The binder covered an acidic, mostly helical surface of a HalX domain-containing protein from Halobacteria, where glutamates and aspartates lay among small and hydrophobic side chains. The binder was a nanobody (VHH), numbered here sequentially along its chain. All structures and effects on binding were computed, and none was measured.

Target sequence: MLFDEVTDLIDDHSRDELESQLTELRDEQEELAAGYDVESLDEFREQLAEENFSAAELRERRNVIATWEAINTELGLVKHALQLYDDVVELSSPRTDSHSTLA

Starting binder: DVQLVESGGGLVQPGGSLRLSCAASGRTFSYFAMGWFRQAPGKAREFVVAIRWRGSRYDAVSLEGRFTISRDNAKNTVYLQINSLRPEDTAVYYCASMNWLFLLRSTEGILVFYWGQGTLVTVSS

At the start, CDR1 lay against target L32, Y36 and the stretch from E60 to V64. CDR2 faced target E24, D27, E28 and E31, while CDR3 ran along the helix from N63 to L77 and reached E5 and D12.

Following F102M+L103N in CDR3, predicted affinity decreased relative to the starting design. Both original residues had made backbone hydrogen bonds to target E74, and L103 had also packed against Q21 and E74. The mutant lost both bonds: M102 only rested against E74, and N103 hardly reached it. The pair probably unsettled this stretch of loop.

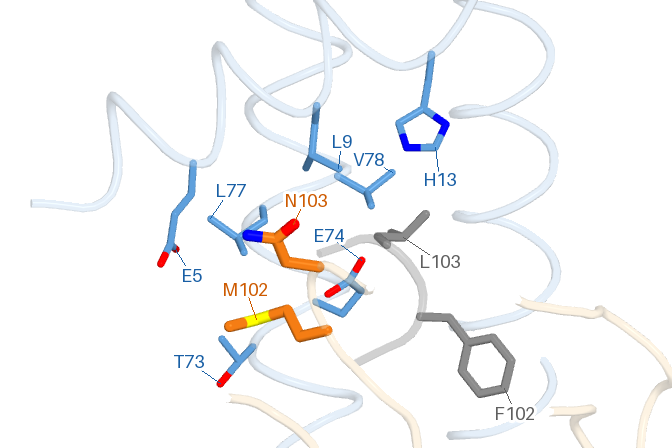
F102M+L103N near target T73, E74 and L77, with old side chains in gray, new ones in orange and target residues in blue. Throughout, dashed lines are the polar contacts of just the one model drawn; the description keeps to bonds found in a majority of the models.

Introducing T28P into CDR1 decreased predicted affinity. T28 had leaned on target E60, whereas proline kept no steady contact, although binder R27 gained salt bridges to target E57 and E60. Proline has neither a hydroxyl nor a backbone NH to offer a carboxylate, which may explain the loss.

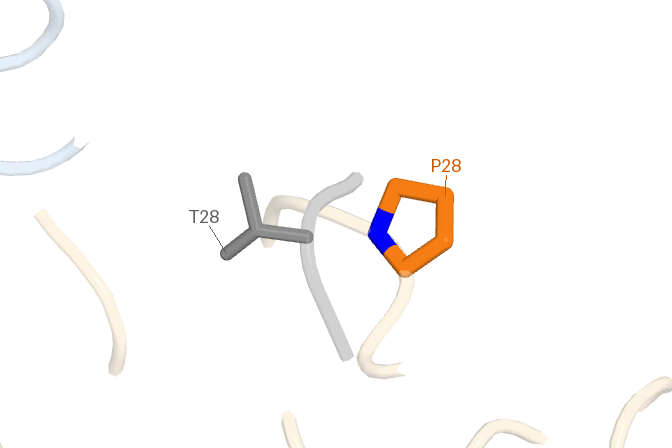
T28P, with the old binder laid onto the new pose and no target residue near enough to draw.

Against the starting design, N99V+L101R in CDR3 raised predicted affinity, and both edits were carried forward. N99 had only grazed target A66, T67 and A70, while valine packed against A66 and T67, plausibly a better match for their methyl groups. R101 kept leucine's contacts with target A70, T73 and E74. Neither edit was tested alone.

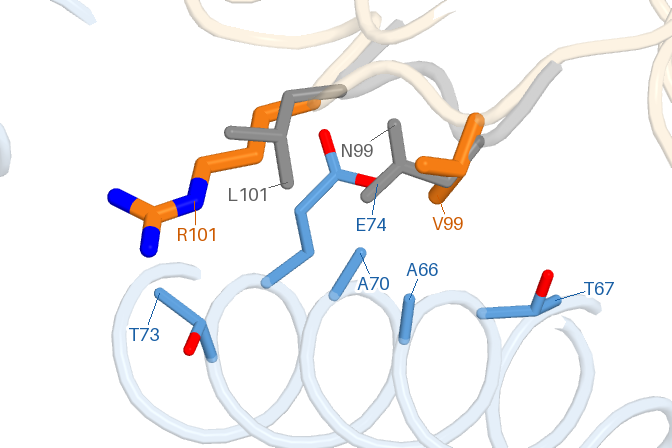
N99V+L101R beside target A66, T67, A70, T73 and E74.

With S56T in CDR2, the binder was expected to bind about as well as the best design so far, and serine stayed. Both side chains hydrogen-bonded to target E24, so the extra methyl group seemed to add little.

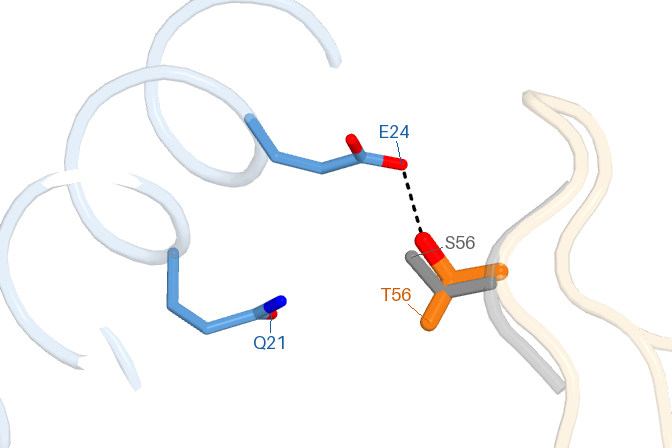
S56T beside target Q21 and E24.

After W53R+V99F, computed affinity fell sharply below that of the best design so far. In CDR2, R53 replaced tryptophan's hydrogen bond to target E31 with a salt bridge. F99 shifted from target A66 and T67 to T67, A70 and I71, and binder R52 lost its salt bridge to target E74. The ring may have been too bulky, but the two effects could not be separated.

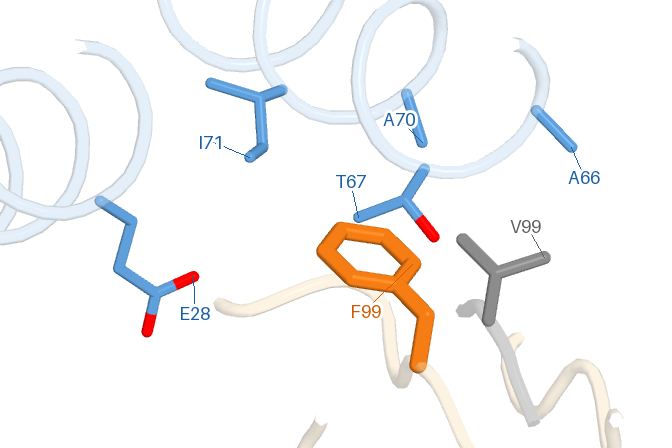
V99F, from the mutant W53R+V99F, near target A66, T67, A70 and I71.

Introducing F113N into CDR3 lowered predicted affinity. Phenylalanine had covered target N63 and A66, while asparagine reached only N63. The smaller, polar side chain probably left a nonpolar patch uncovered.

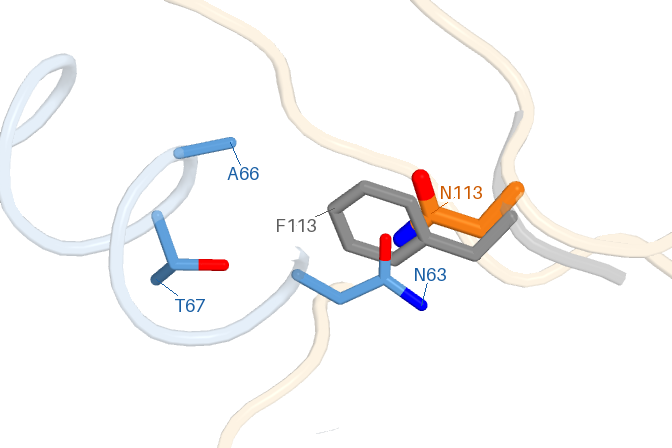
F113N beside target N63, A66 and T67.

With the best design so far as the baseline, F113M lowered predicted affinity greatly. Methionine also held target N63 and lost A66. Hydrophobicity alone was apparently not enough, suggesting that the flat ring mattered, though the contacts did not explain why methionine fared worse than asparagine.

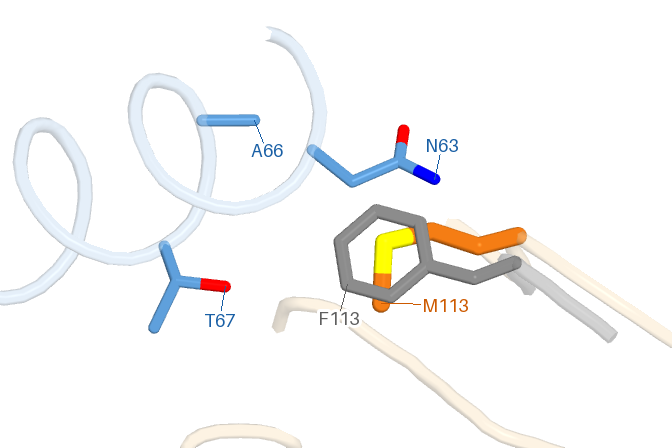
F113M beside target N63, A66 and T67.

With R27M in CDR1, the binder was predicted to bind better, and this mutant became the best design so far. Arginine had formed a salt bridge with target E60, while methionine made no steady contact. Binder T28 now hydrogen-bonded to E60, R101 paired with target E5, and L104 packed against target L9. The gain was probably indirect, perhaps from freeing E60 for T28.

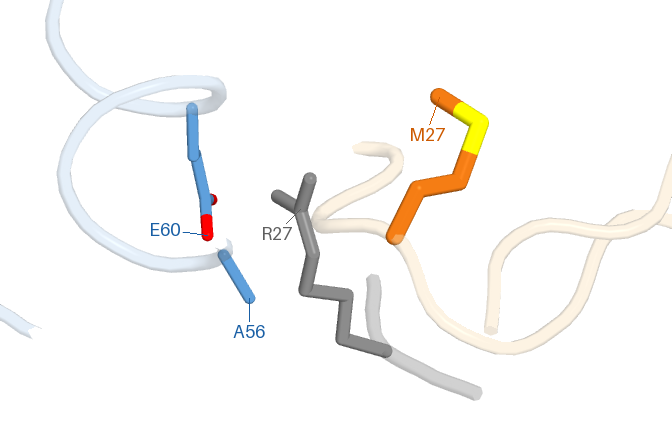
R27M near target A56 and E60.

Following F32Y+Y114H, modelled affinity decreased, and neither edit was kept. In CDR1, F32 had packed against target N63 and V64; tyrosine gave up V64 for E60 and added a hydrogen bond to N63. In CDR3, Y114 had packed against and hydrogen-bonded to target R59, whereas histidine only brushed N63. Either lost contact could have contributed.

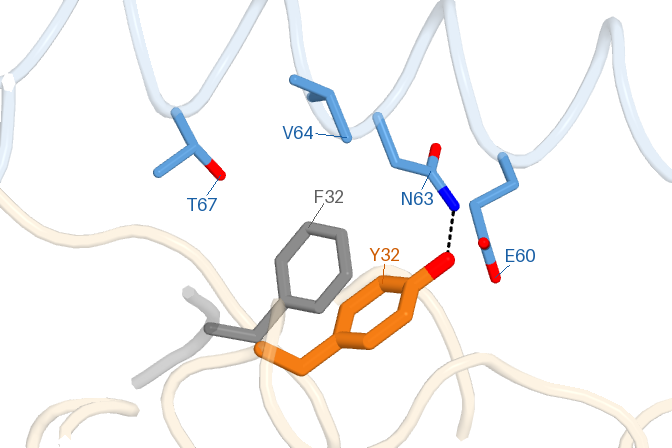
F32Y, from the mutant F32Y+Y114H, beside target E60, N63, V64 and T67.

Introducing V99D greatly decreased predicted affinity. Valine's packing against target A66 and T67 gave way to glancing contacts, and nearby binder R101 lost target E5 and T73. A carboxylate here would probably be costly to shield from water, with no positive partner in this patch of an already acidic target.

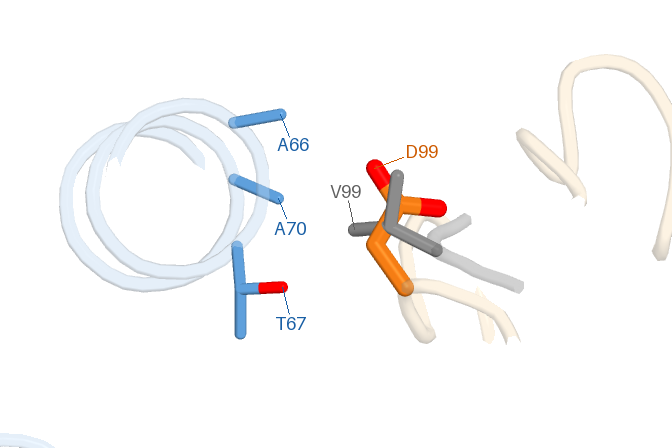
V99D beside target A66, T67 and A70.

Compared with the best design so far, W53Q raised computed affinity and was carried forward. Tryptophan had hydrogen-bonded to target E31, whereas glutamine packed against E28. Binder S30 took up a hydrogen bond to E31, and the S56 backbone gained one to target E24, although R54 lost its salt bridge to target D27. The slimmer side chain may have let CDR1 and CDR2 settle more closely.

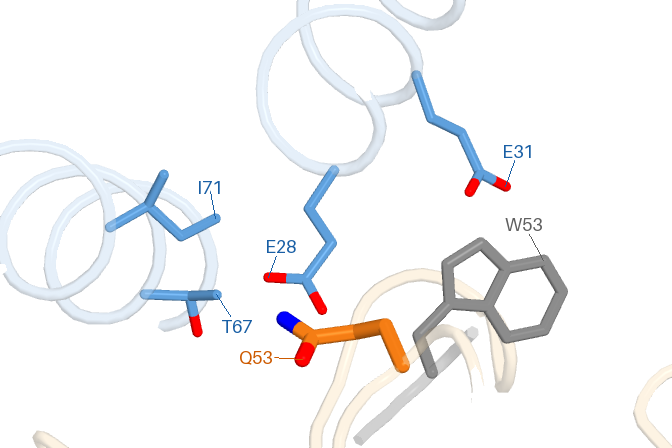
W53Q near target E28, E31, T67 and I71.

With Y58L in CDR2, the binder was expected to bind about equally well, and the edit was not kept. Tyrosine had hydrogen-bonded to target Q21, and leucine made no steady contact, so that bond appeared dispensable.

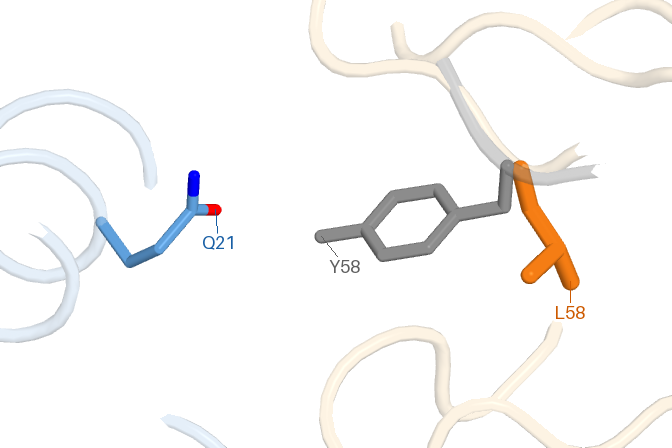
Y58L beside target Q21.

After Y31S in CDR1, predicted affinity dropped below that of the best design so far. Tyrosine had lain across target E31, L32 and Y36. Serine scarcely touched the target, and binder S30 lost its hydrogen bond to E31. Serine was probably too small to cover this partly hydrophobic patch.

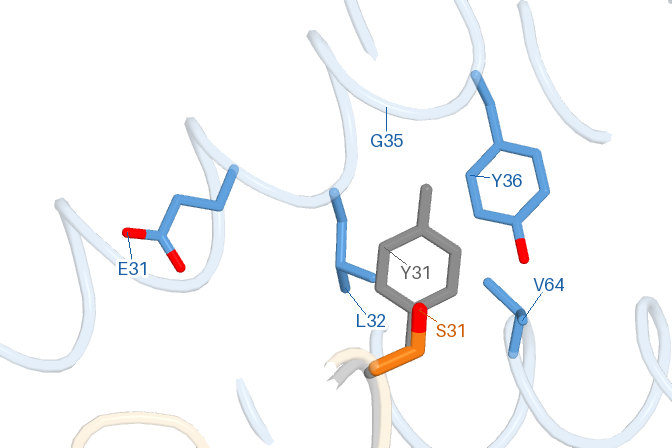
Y31S near target E31, L32 and Y36.

Introducing R52T into CDR2 caused a large fall in predicted affinity. Arginine had bridged target E28 and E74, two carboxylates on separate helices. The mutant could not be placed reliably on the target, so its contacts were unknown. Threonine presumably lacked both the reach and the charge to link them.

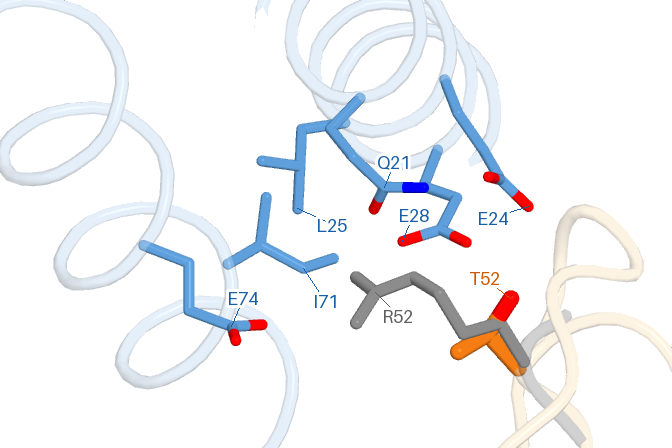
R52T, with the mutant laid onto the earlier design's pose, near target E24, E28, I71 and E74.

Against the best design so far, Y114R kept predicted affinity near baseline and was not adopted. Tyrosine had rested on target R59, while arginine found no steady partner, suggesting that this contact contributed little.

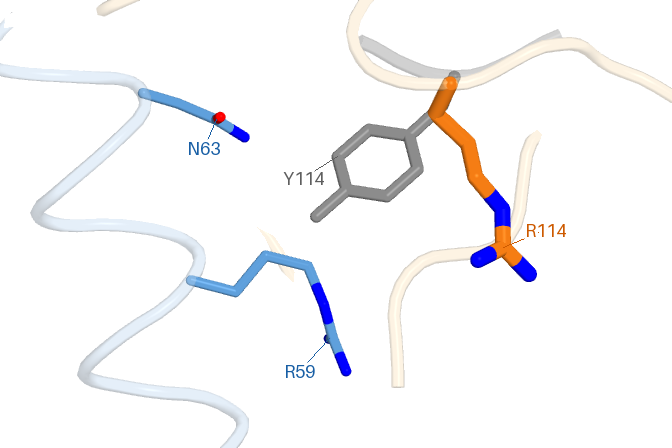
Y114R near target R59 and N63.

With Y114E, the binder was expected to bind about equally well, and tyrosine stayed. Glutamate replaced the packing against target R59 with a salt bridge, perhaps too exposed to water to help. The tolerance of both charges hinted that F32Y drove the loss in F32Y+Y114H, although it was never tested alone.

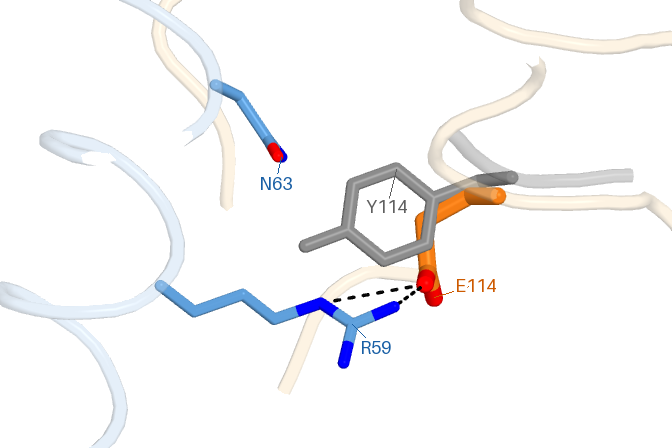
Y114E near target R59 and N63.

Following R101L+R105S in CDR3, computed affinity was roughly maintained, and the pair was not carried forward. Leucine packed against target A70, T73 and E74 just as arginine had. R105 had only skimmed target D12 and H13, and serine made no steady contact. Neither charge seemed essential, which pointed to valine in the earlier N99V+L101R gain without isolating it.

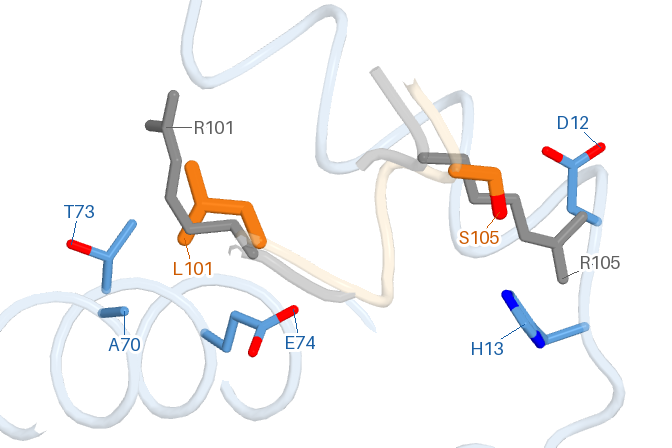
R101L+R105S near target D12, H13, A70, T73 and E74.

Introducing Y31V decreased predicted affinity relative to the best design so far. Valine kept target L32 but lost tyrosine's contacts with E31 and Y36, and the hydrogen bond from binder S30 to E31 disappeared again. As with serine, a short side chain apparently could not span the patch.

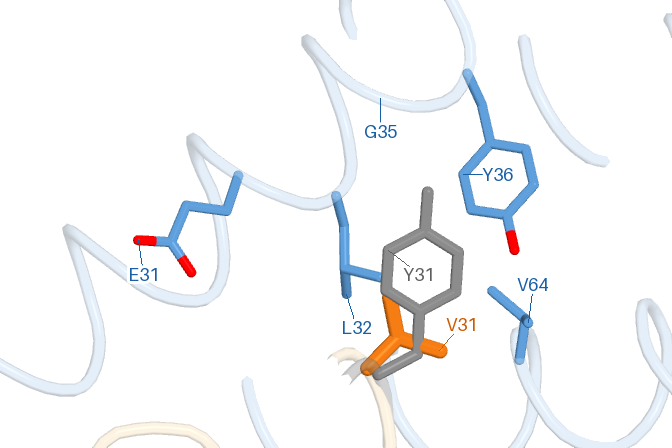
Y31V near target E31, L32 and Y36.

The best design overall carried R27M+W53Q+N99V+L101R. It was predicted to bind far better than the starting design, and its interface was modelled with confidence.

Final binder: DVQLVESGGGLVQPGGSLRLSCAASGMTFSYFAMGWFRQAPGKAREFVVAIRQRGSRYDAVSLEGRFTISRDNAKNTVYLQINSLRPEDTAVYYCASMVWRFLLRSTEGILVFYWGQGTLVTVSS

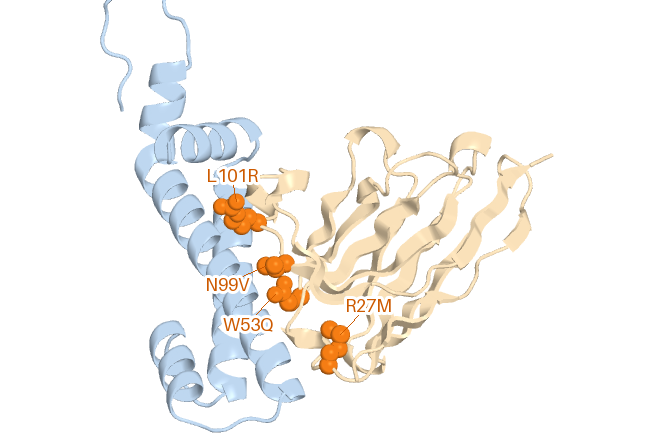
The whole final complex, with the target in pale blue, the binder in pale orange and side chains that differ from the start as orange spheres.

The predictions favored a binder with a long, positive side chain at 52 to join target E28 and E74, and with aromatic rings at 31, over target E31, L32 and Y36, and at 113, over target N63 and A66. They favored a compact nonpolar residue at 99 against target A66 and T67, threonine at 28 and a hydroxyl at 56 for target E60 and E24, and glutamine over tryptophan at 53. Evidence from paired edits also supported keeping binder F32 against target V64, and F102 and L103 with their backbone bonds to target E74.

The changes to avoid were shortening binder residue 31 or 52, removing the ring at 113, and placing proline at 28 or an acid, and possibly a bulky ring, at 99. Binder positions 58 and 114, and probably 101 and 105, tolerated the substitutions tried. Although the target was acidic, the predictions favored positive charge only where it was well placed: arginine was critical at 52, while methionine was preferred to it at 27.